Mutating a nanobody against Buchnera aphidicola TusB

The starting design was a 125-residue nanobody that had no dependable placement on its target, the sulfurtransferase complex subunit TusB from Buchnera aphidicola. All structures and changes in binding described here were computed, and none was measured.

Target sequence: MLHTLMQSPFKTDMTSLLHFLKPADDFLALQDGVLVSFKKNFFLKLLLTSNANLYVLDADLKARGLINKASDSFLKITYKDFISLTKINKIQMNW

Starting nanobody: QVQLVESGGGSVQAGGSLRLSCAASGQTISNYSMGWFRQAPGKEREGVAALSARGAITYYADSVKGRFTVSLDNAKNTVYLQMNSLKPEDTALYYCAASLGHRLLTNLLESVDYWGQGTQVTVSA

The predicted pose of the binder on its target:
Amino acid sequence: MLHTLMQSPFKTDMTSLLHFLKPADDFLALQDGVLVSFKKNFFLKLLLTSNANLYVLDADLKARGLINKASDSFLKITYKDFISLTKINKIQMNW
Amino acid sequence: QVQLVESGGGSVQAGGSLRLSCAASGQTISNYSMGWFRQAPGKEREGVAALSARGAITYYADSVKGRFTVSLDNAKNTVYLQMNSLKPEDTALYYCAASLGHRLLTNLLESVDYWGQGTQVTVSA
């Protein structure tokens, strides 16, 4: 399953997101959701323990000048990679 | 438990090609990030190429881009590393690695859940 976060984690029901996020699910942060990828973010430890695949859209980090703040635990991906994730996931949940 | 067994290493002249195989047993590897690392004598183990879980995304170290290709055969539960245009600096012990999730896809050794035994690649000038 693909989970997308487009808004700030501080405006999102992260408790429900973390409850539904299963091992081997794909999690992609994009737009304002890229804030969840920050090195000292409160939610980072919980996301890491989920064993989901953690992705962040590189273009949205660049557009916000935030490249250096993202944790290395998130793989920075392109729009082409995002399209590939949508192709292999039958079910998508937007947060 | 997953066991990883590498094969296909050997000696080759510069400019040559080799294909490494990593056969997995115990579990289906499609739920893992699979990758190749290498270690030359006196150097730290480094990431070479990787696939995300289910193979949607590939990564290559800058030193191997355009020369190496990583691929997955789900039917054989096997990951391959096709190495073309080999150089003497590619000489190393090559390891297959698996991690649940993406934390190991490119660069974090502590996130590896399963290692293979390694296969030697030697490239002569």
């Amino acid at each position: 399953m693909l989970h997308t976060l487009m808004q700030s984690p501080f405006k999102t029901d992260m408790t429900s997101l973390l409850h539904f996020l299963k091992p081997a699910d794909d999690f992609l942060a994009l737009q304002d959701g890229v804030l969840v990828s920050f090195k000292k973010n409160f939610f980072l430890k919980l996301l890491l323990t989920s064993n989901a695949n953690l992705y962040v859209l590189d273009a949205d980090l660049k557009a916000r000048g935030l490249i250096n703040k993202a944790s290395d635990s998130f793989l920075k991906i392109t729009y082409k990679d995002f399209i590939s994730l949508t192709k292999i996931n039958k079910i998508q949940m937007n947060w | 438990q997953v066991q990883l067994v590498e094969s296909g290493g050997g000696s080759v002249q510069a400019g040559g090609s080799l294909r490494l195989s990593c056969a997995a047993s115990g579990q289906t590897i499609s739920n893992y990030s699979m990758g190749w690392f290498r270690q030359a004598p006196g150097k730290e183990r480094e990431g070479v190429a990787a696939l995300s879980a289910r193979g949607a995304i590939t990564y290559y170290a800058d030193s191997v881009k355009g020369r190496f290709t990583v691929s997955l055969d789900n039917a054989k539960n096997t990951v391959y590393l096709q190495m073309n245009s080999l150089k003497p600096e590619d000489t190393a012990l090559y390891y297959c690695a698996a991690s649940l999730g993406h934390r190991l896809l490119t660069n974090l050794l502590e996130s590896v859940d399963y290692w293979g035994q390694g296969t030697q690649v030697t490239v002569s000038a």

Residues are numbered sequentially along each chain, without an antibody numbering scheme. Mutations were always made in the nanobody, in its binding loops (CDRs), and each mutant was built on and compared with the incumbent, the best design up to that point.

The first mutant combined Ala56 to Glu in CDR2 with Arg103 to Met in CDR3, and the target was predicted to be bound worse than by the starting design. Together the mutations made the loops more negative, but neither design had a reliable pose, so contacts could not explain the loss.

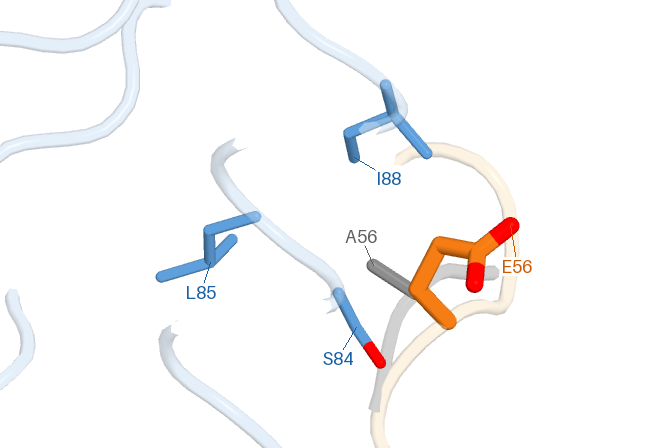
Ala56 to Glu near target Ser84, Leu85 and Ile88, with the old side chain gray, the new one orange and the target's residues blue. These views use one predicted model apiece and draw its polar contacts as dashes; some don't hold up in repeat predictions, and the text doesn't count them.

Gly101 to Phe, in CDR3, was predicted to be neutral for binding. An aromatic ring replaced the most flexible residue, yet the placement remained uncertain, and the starting design stayed the incumbent.

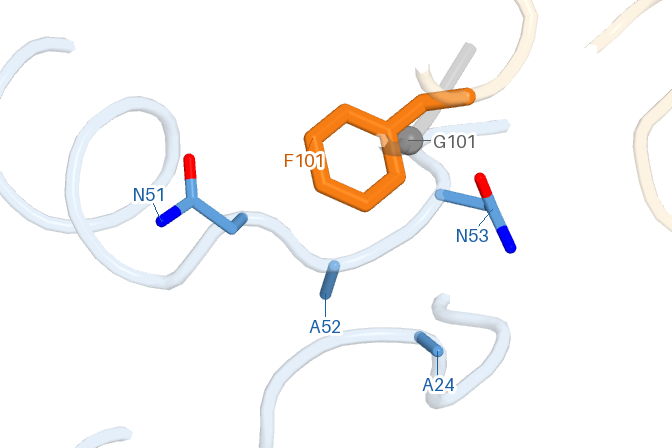
Gly101 to Phe, with target Ala24, Asn51, Ala52 and Asn53.

Relative to the incumbent, Ala56 to Trp made the modelled interaction weaker. The large indole may have been hard to accommodate where a methyl group had been, although there was still no trustworthy pose to show this.

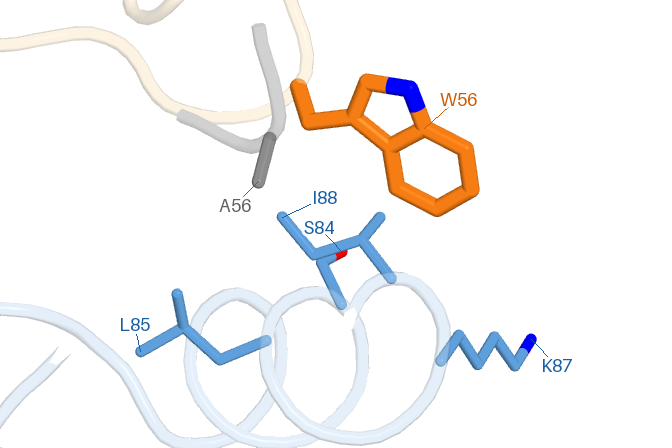
Ala56 to Trp, with target Ser84, Leu85, Lys87 and Ile88.

Following Asn31 to Arg in CDR1 and His102 to Asn in CDR3, the target was predicted to be bound better, and this mutant became the incumbent. A defined pose now emerged. Arg31 lay against the target's loop residues Ala24 and Asn51, while Asn102 hydrogen-bonded to target Tyr55 and rested against it and Leu75, both in strands. A long arginine can reach across to a loop, and a compact amide suits a tyrosine's hydroxyl, but the gain belonged to the pair.

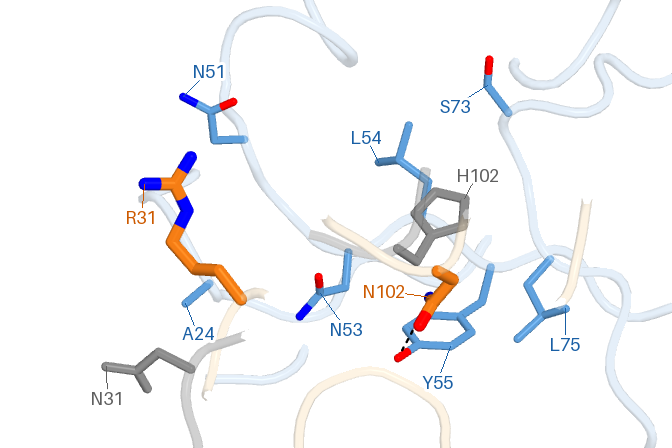
Asn31 to Arg and His102 to Asn, with target residues including Ala24, Asn51, Tyr55 and Leu75.

Ile57 to Gln, in CDR2, was strongly unfavorable for predicted binding. The isoleucine had nestled against target Tyr55, Ile77 and Asp81, and with glutamine the pose became unreliable. A polar amide was probably a poor substitute for branched hydrocarbon on this largely nonpolar patch.

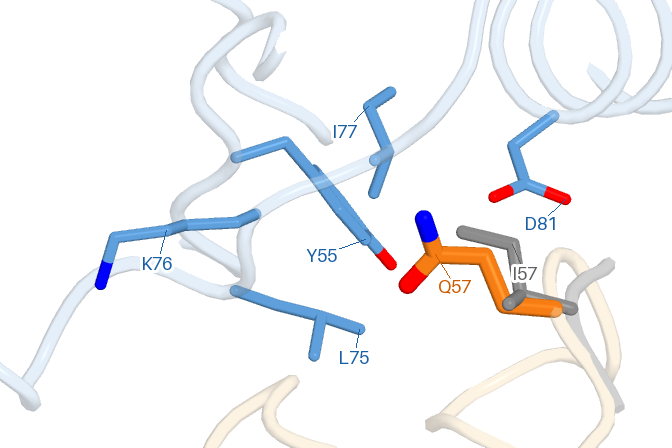
Ile57 to Gln laid onto the earlier design's pose, with target residues including Tyr55, Ile77 and Asp81.

Arg54 to Trp, also in CDR2, made the computed interaction much weaker than the incumbent's. The arginine had formed a salt bridge with target Asp26, hydrogen-bonded to Asn89 and the backbone of Ile88, and leaned on Ile88. Tryptophan has neither its charge nor its flexibility, which may explain why the mutant could not be placed with confidence.

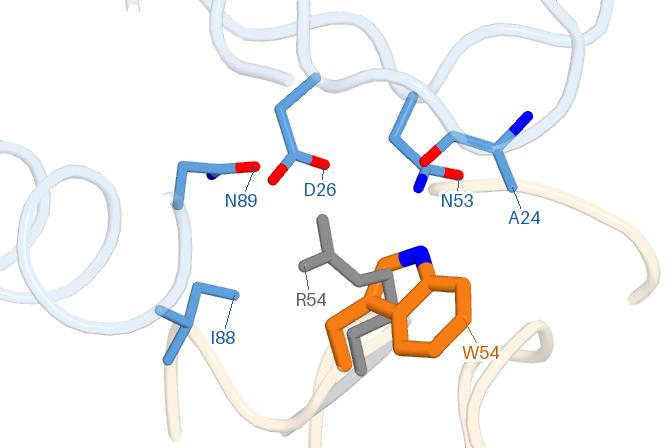
Arg54 to Trp laid onto the earlier design's pose, with target residues including Asp26, Ile88 and Asn89.

After Asn102 to Phe, the target was expected to be bound worse than by the incumbent. The asparagine had combined contact with target Tyr55 and Leu75 with a hydrogen bond to Tyr55. A phenyl ring is bulkier and cannot make that bond, and no clear pose remained.

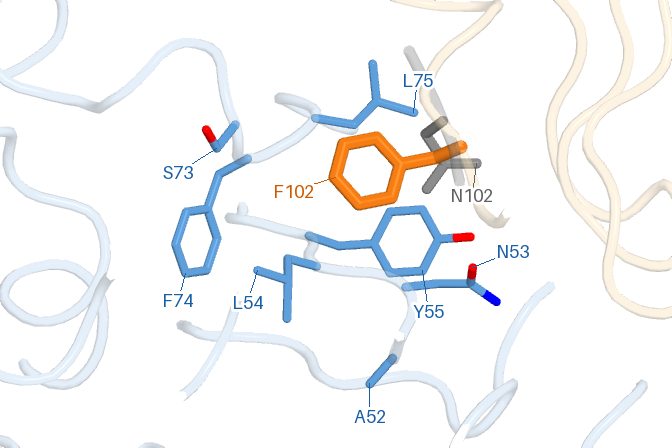
Asn102 to Phe, with target residues including Asn53, Tyr55 and Leu75.

Asn102 to Leu was predicted to be unfavorable for binding, and it too left the placement uncertain. Leucine is close to asparagine in size and shape, so the result suggested that the polar amide mattered beyond the space it filled.

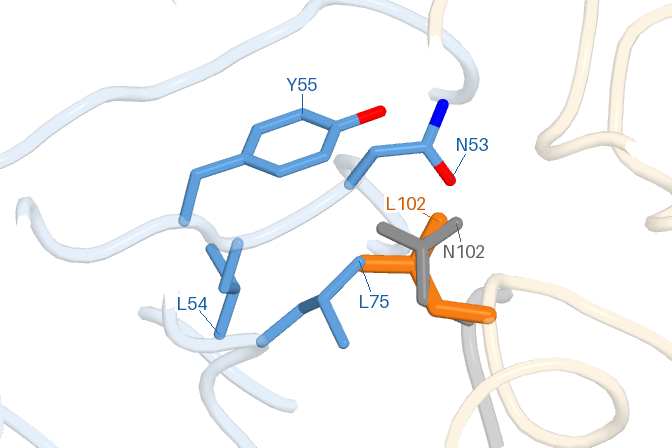
Asn102 to Leu, with target Asn53, Leu54, Tyr55 and Leu75.

Compared with the incumbent, Ile57 to Arg made the predicted interaction far weaker. Arginine might in principle have paired with target Asp81, but the pose lost its definition. As with glutamine, the likely cost was giving up nonpolar contact with target Tyr55 and Ile77.

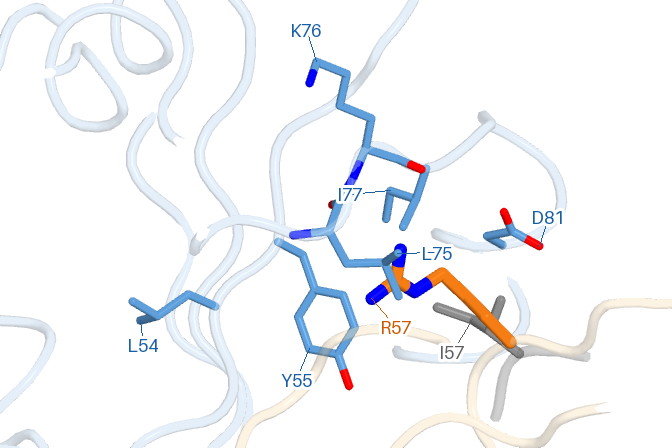
Ile57 to Arg laid onto the earlier design's pose, with target residues including Tyr55, Ile77 and Asp81.

With Gly101 to Lys, the target was bound worse in the prediction, and the pose again became doubtful. The glycine had only grazed target Asn53, so lost contact explained little. A side chain here may have crowded the interface or restricted the bend of CDR3.

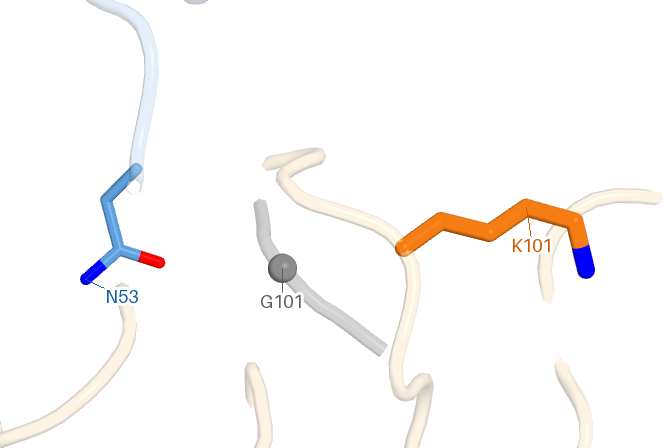
Gly101 to Lys, with target Asn53.

Arg54 to Lys was favorable for predicted binding and gave a new incumbent. Lysine kept the salt bridge with target Asp26 and the contact with Ile88, and exchanged arginine's hydrogen bonds to Asn89 and the Ile88 backbone for bonding to the backbone of Ala24. Set beside the tryptophan result, this suggested that the site suited a flexible, positive side chain, perhaps best a slim one.

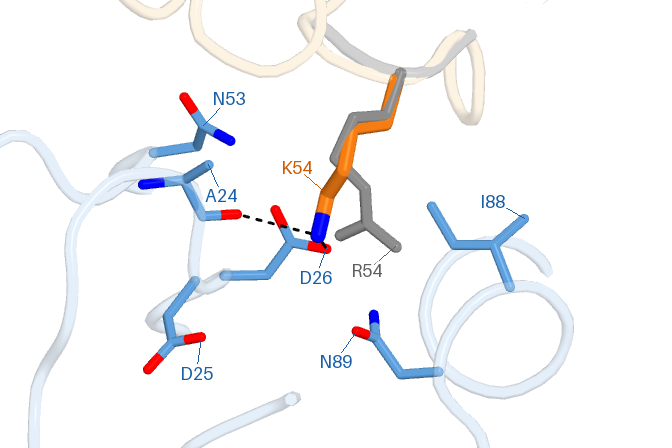
Arg54 to Lys, with target residues including Ala24, Asp26, Ile88 and Asn89.

Asn102 to Gln together with Thr106 to Ser, both in CDR3, made the modelled interaction weaker. Glutamine preserved the hydrogen bond to target Tyr55 and the contacts with Tyr55 and Leu75, whereas serine, lacking threonine's methyl group, lost hold of Leu75. That loss was a plausible cause, though the longer amide could also have contributed.

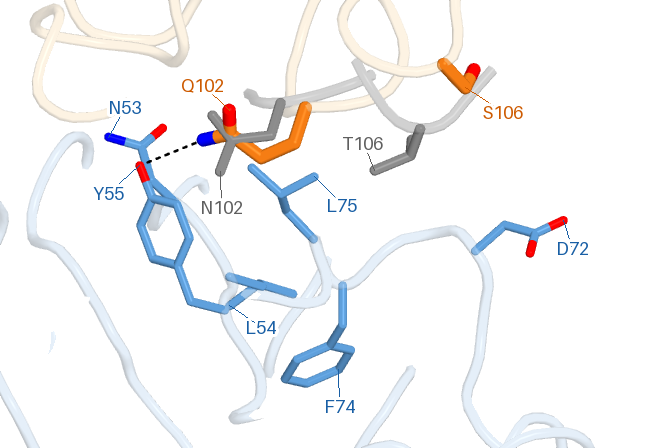
Asn102 to Gln and Thr106 to Ser, with target residues including Tyr55 and Leu75.

Following Ala53 to Pro in CDR2, the target was predicted to be bound better, and the mutation was kept. The alanine had rested on target Asn53, whereas proline only brushed Asn53, Tyr55 and Ile88. Elsewhere, the backbone of nanobody Ala56 gained a hydrogen bond to target Ser84, and Asn102 settled against target Asn53 with a backbone hydrogen bond. Arg31 let go of target Asn51, and Lys54 lost its bond to the Ala24 backbone. Proline restricts the backbone, so it probably helped by shaping the loop.

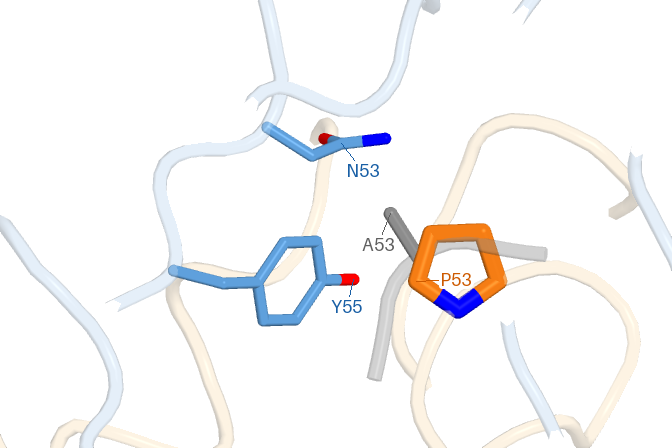
Ala53 to Pro, with target Asn53 and Tyr55.

Gly101 to Phe, made now on this incumbent, was unfavorable for computed binding. The ring reached target Asn51, where glycine had merely skimmed Asn53, but the added contact did not pay. A mutation that was neutral in the poorly placed starting design may have become costly once CDR3 had a particular fit to maintain.

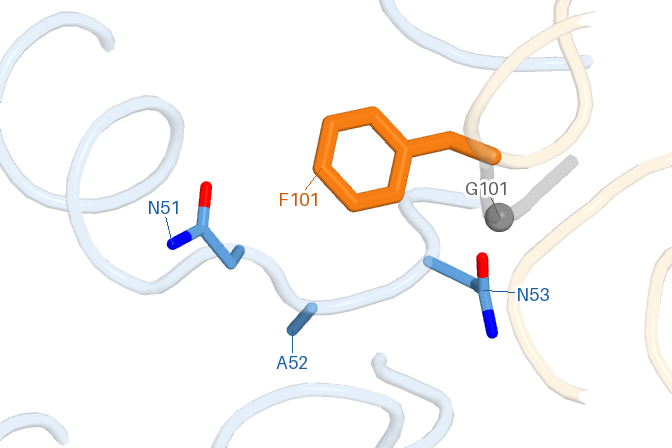
Gly101 to Phe, with target Asn51, Ala52 and Asn53.

Relative to the incumbent, Ser30 to Asp in CDR1 with Glu110 to Ser in CDR3 made the predicted interaction stronger, and both were carried forward. Neither position touched the target consistently before or after, so contacts did not account for the gain. Moving a negative charge between loops may have acted indirectly.

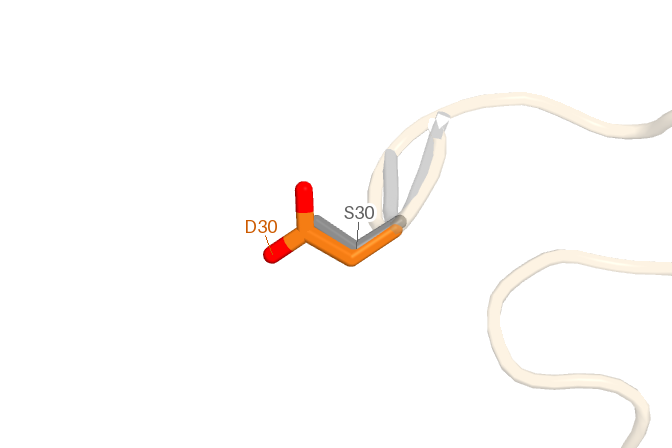
Ser30 to Asp, with no target residue close enough to be drawn.

After Asn102 to His and Asn107 to Ile, both in CDR3, the target was expected to be bound worse. Asn102 had sat against target Asn53 and Tyr55, hydrogen-bonding through its own backbone to Asn53 and also to the backbone of Leu54. Histidine instead lay along target Ser73, Phe74 and Leu75, bonding to the backbones of Ser73 and Leu75, while position 107 stayed free of lasting contact. The pose shifted, and CDR1 gained contacts with target Ala24 and Asn51, but Lys54 left Ile88, Ala56 lost its bond to Ser84, and Thr106 left Leu75. The new contacts apparently did not make up for the old.

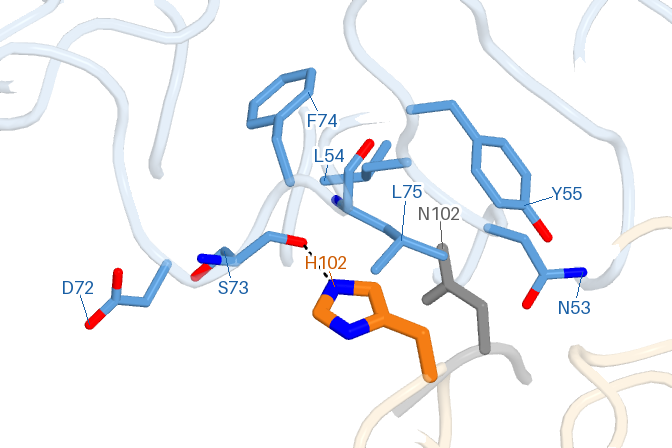
Asn102 to His, with target residues including Asn53, Tyr55, Ser73, Phe74 and Leu75.

Arg31 to Leu with Gly101 to Val was strongly unfavorable for predicted binding. Leucine kept the contact with target Ala24, while valine lost glycine's faint touch on Asn53. Pro53 moved onto target Asn53 and Lys54 engaged Ala24 and Asp26, but the Ala56 hydrogen bond to Ser84 disappeared. A branched residue at 101 may have strained CDR3, although its effect could not be separated from the loss of arginine.

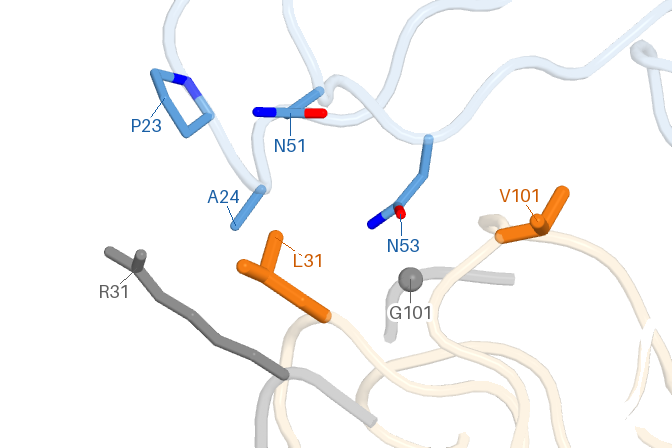
Arg31 to Leu and Gly101 to Val, with target Pro23, Ala24, Asn51 and Asn53.

Arg31 to Gly with Ala56 to Val made the modelled interaction far weaker than the incumbent's. Glycine retained only glancing contact with target Ala24 and Asn53. Alanine had fitted against Ser84 and Ile88 on a target helix, with its backbone bonded to Ser84, whereas valine met Leu85 instead. Ile57 lost target Leu85 and Asn102 lost target Asn53, despite the same gains at Pro53 and Lys54 as in the previous mutant. Extra bulk at 56 may have displaced CDR2, but either mutation could have been responsible.

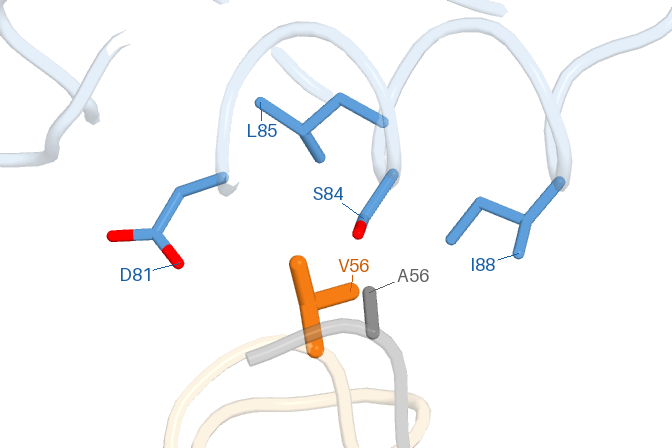
Ala56 to Val, with target Asp81, Ser84, Leu85 and Ile88.

With Thr106 to Ile, the target was predicted to be bound about as well as by the incumbent, which was retained. Isoleucine kept target Leu75 and also reached Asp72, and CDR1 gained contacts with Ala24 and Asn51. Meanwhile the backbone hydrogen bonds of Ala56 to target Ser84 and of Asn102 to target Asn53 were lost, as was the contact of Ile57 with Leu85. Gains and losses seemed to cancel.

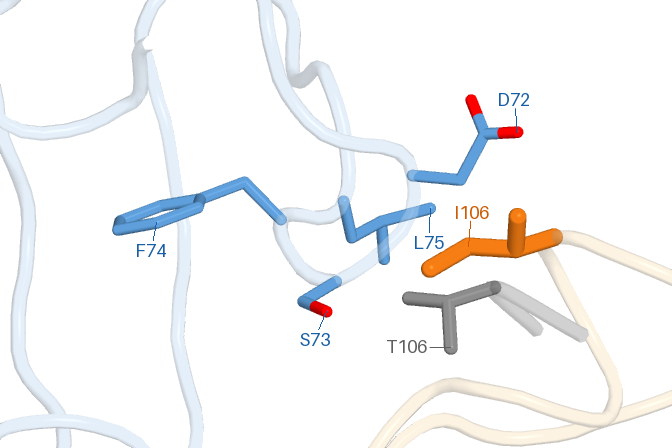
Thr106 to Ile, with target Asp72, Ser73, Phe74 and Leu75.

The best design overall therefore carried Ser30 to Asp, Asn31 to Arg, Ala53 to Pro, Arg54 to Lys, His102 to Asn and Glu110 to Ser. Its predicted binding was far better than that of the start, with moderate confidence in the modelled interface.

Final nanobody: QVQLVESGGGSVQAGGSLRLSCAASGQTIDRYSMGWFRQAPGKEREGVAALSPKGAITYYADSVKGRFTVSLDNAKNTVYLQMNSLKPEDTALYYCAASLGNRLLTNLLSSVDYWGQGTQVTVSA

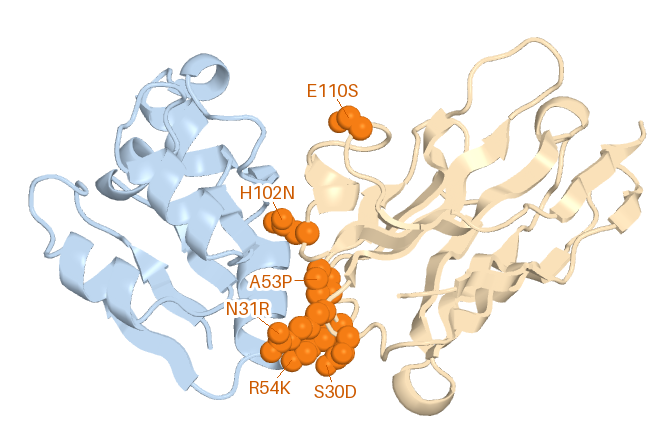
The whole final complex, with the target pale blue, the nanobody pale orange and the side chains that differ from the start as orange spheres.

Against this target, the predictions favored a binder that spanned the strands bearing Asn53, Tyr55 and Leu75 and the helix running through Asp81 to Ile88. In CDR2, they favored nonpolar Ile57 against target Tyr55, Asp81 and Leu85, and small Ala56 against Ser84 and Ile88, with its backbone bonded to Ser84. Proline was preferred at 53 and lysine at 54, where it lay against target Ile88. The lysine's salt bridge to Asp26 was absent from the final interface and present in some much poorer mutants, so it was no guide to success by itself.

In CDR3, the predictions favored the short amide of Asn102 against target Asn53, Leu54 and Tyr55, with glycine before it. Leu105, which was never varied, and Thr106 covered target Leu75, and isoleucine served about equally at 106. In CDR1, Arg31 rested on target Ala24, though it was never tested alone, and the pairing of Asp30 with Ser110 in CDR3 helped without steady contact. The predictions argued against polar or charged residues at 57, tryptophan at 54, larger residues at 56, hydrophobic residues at 102, and any of the side chains tried at 101 once the pose had formed.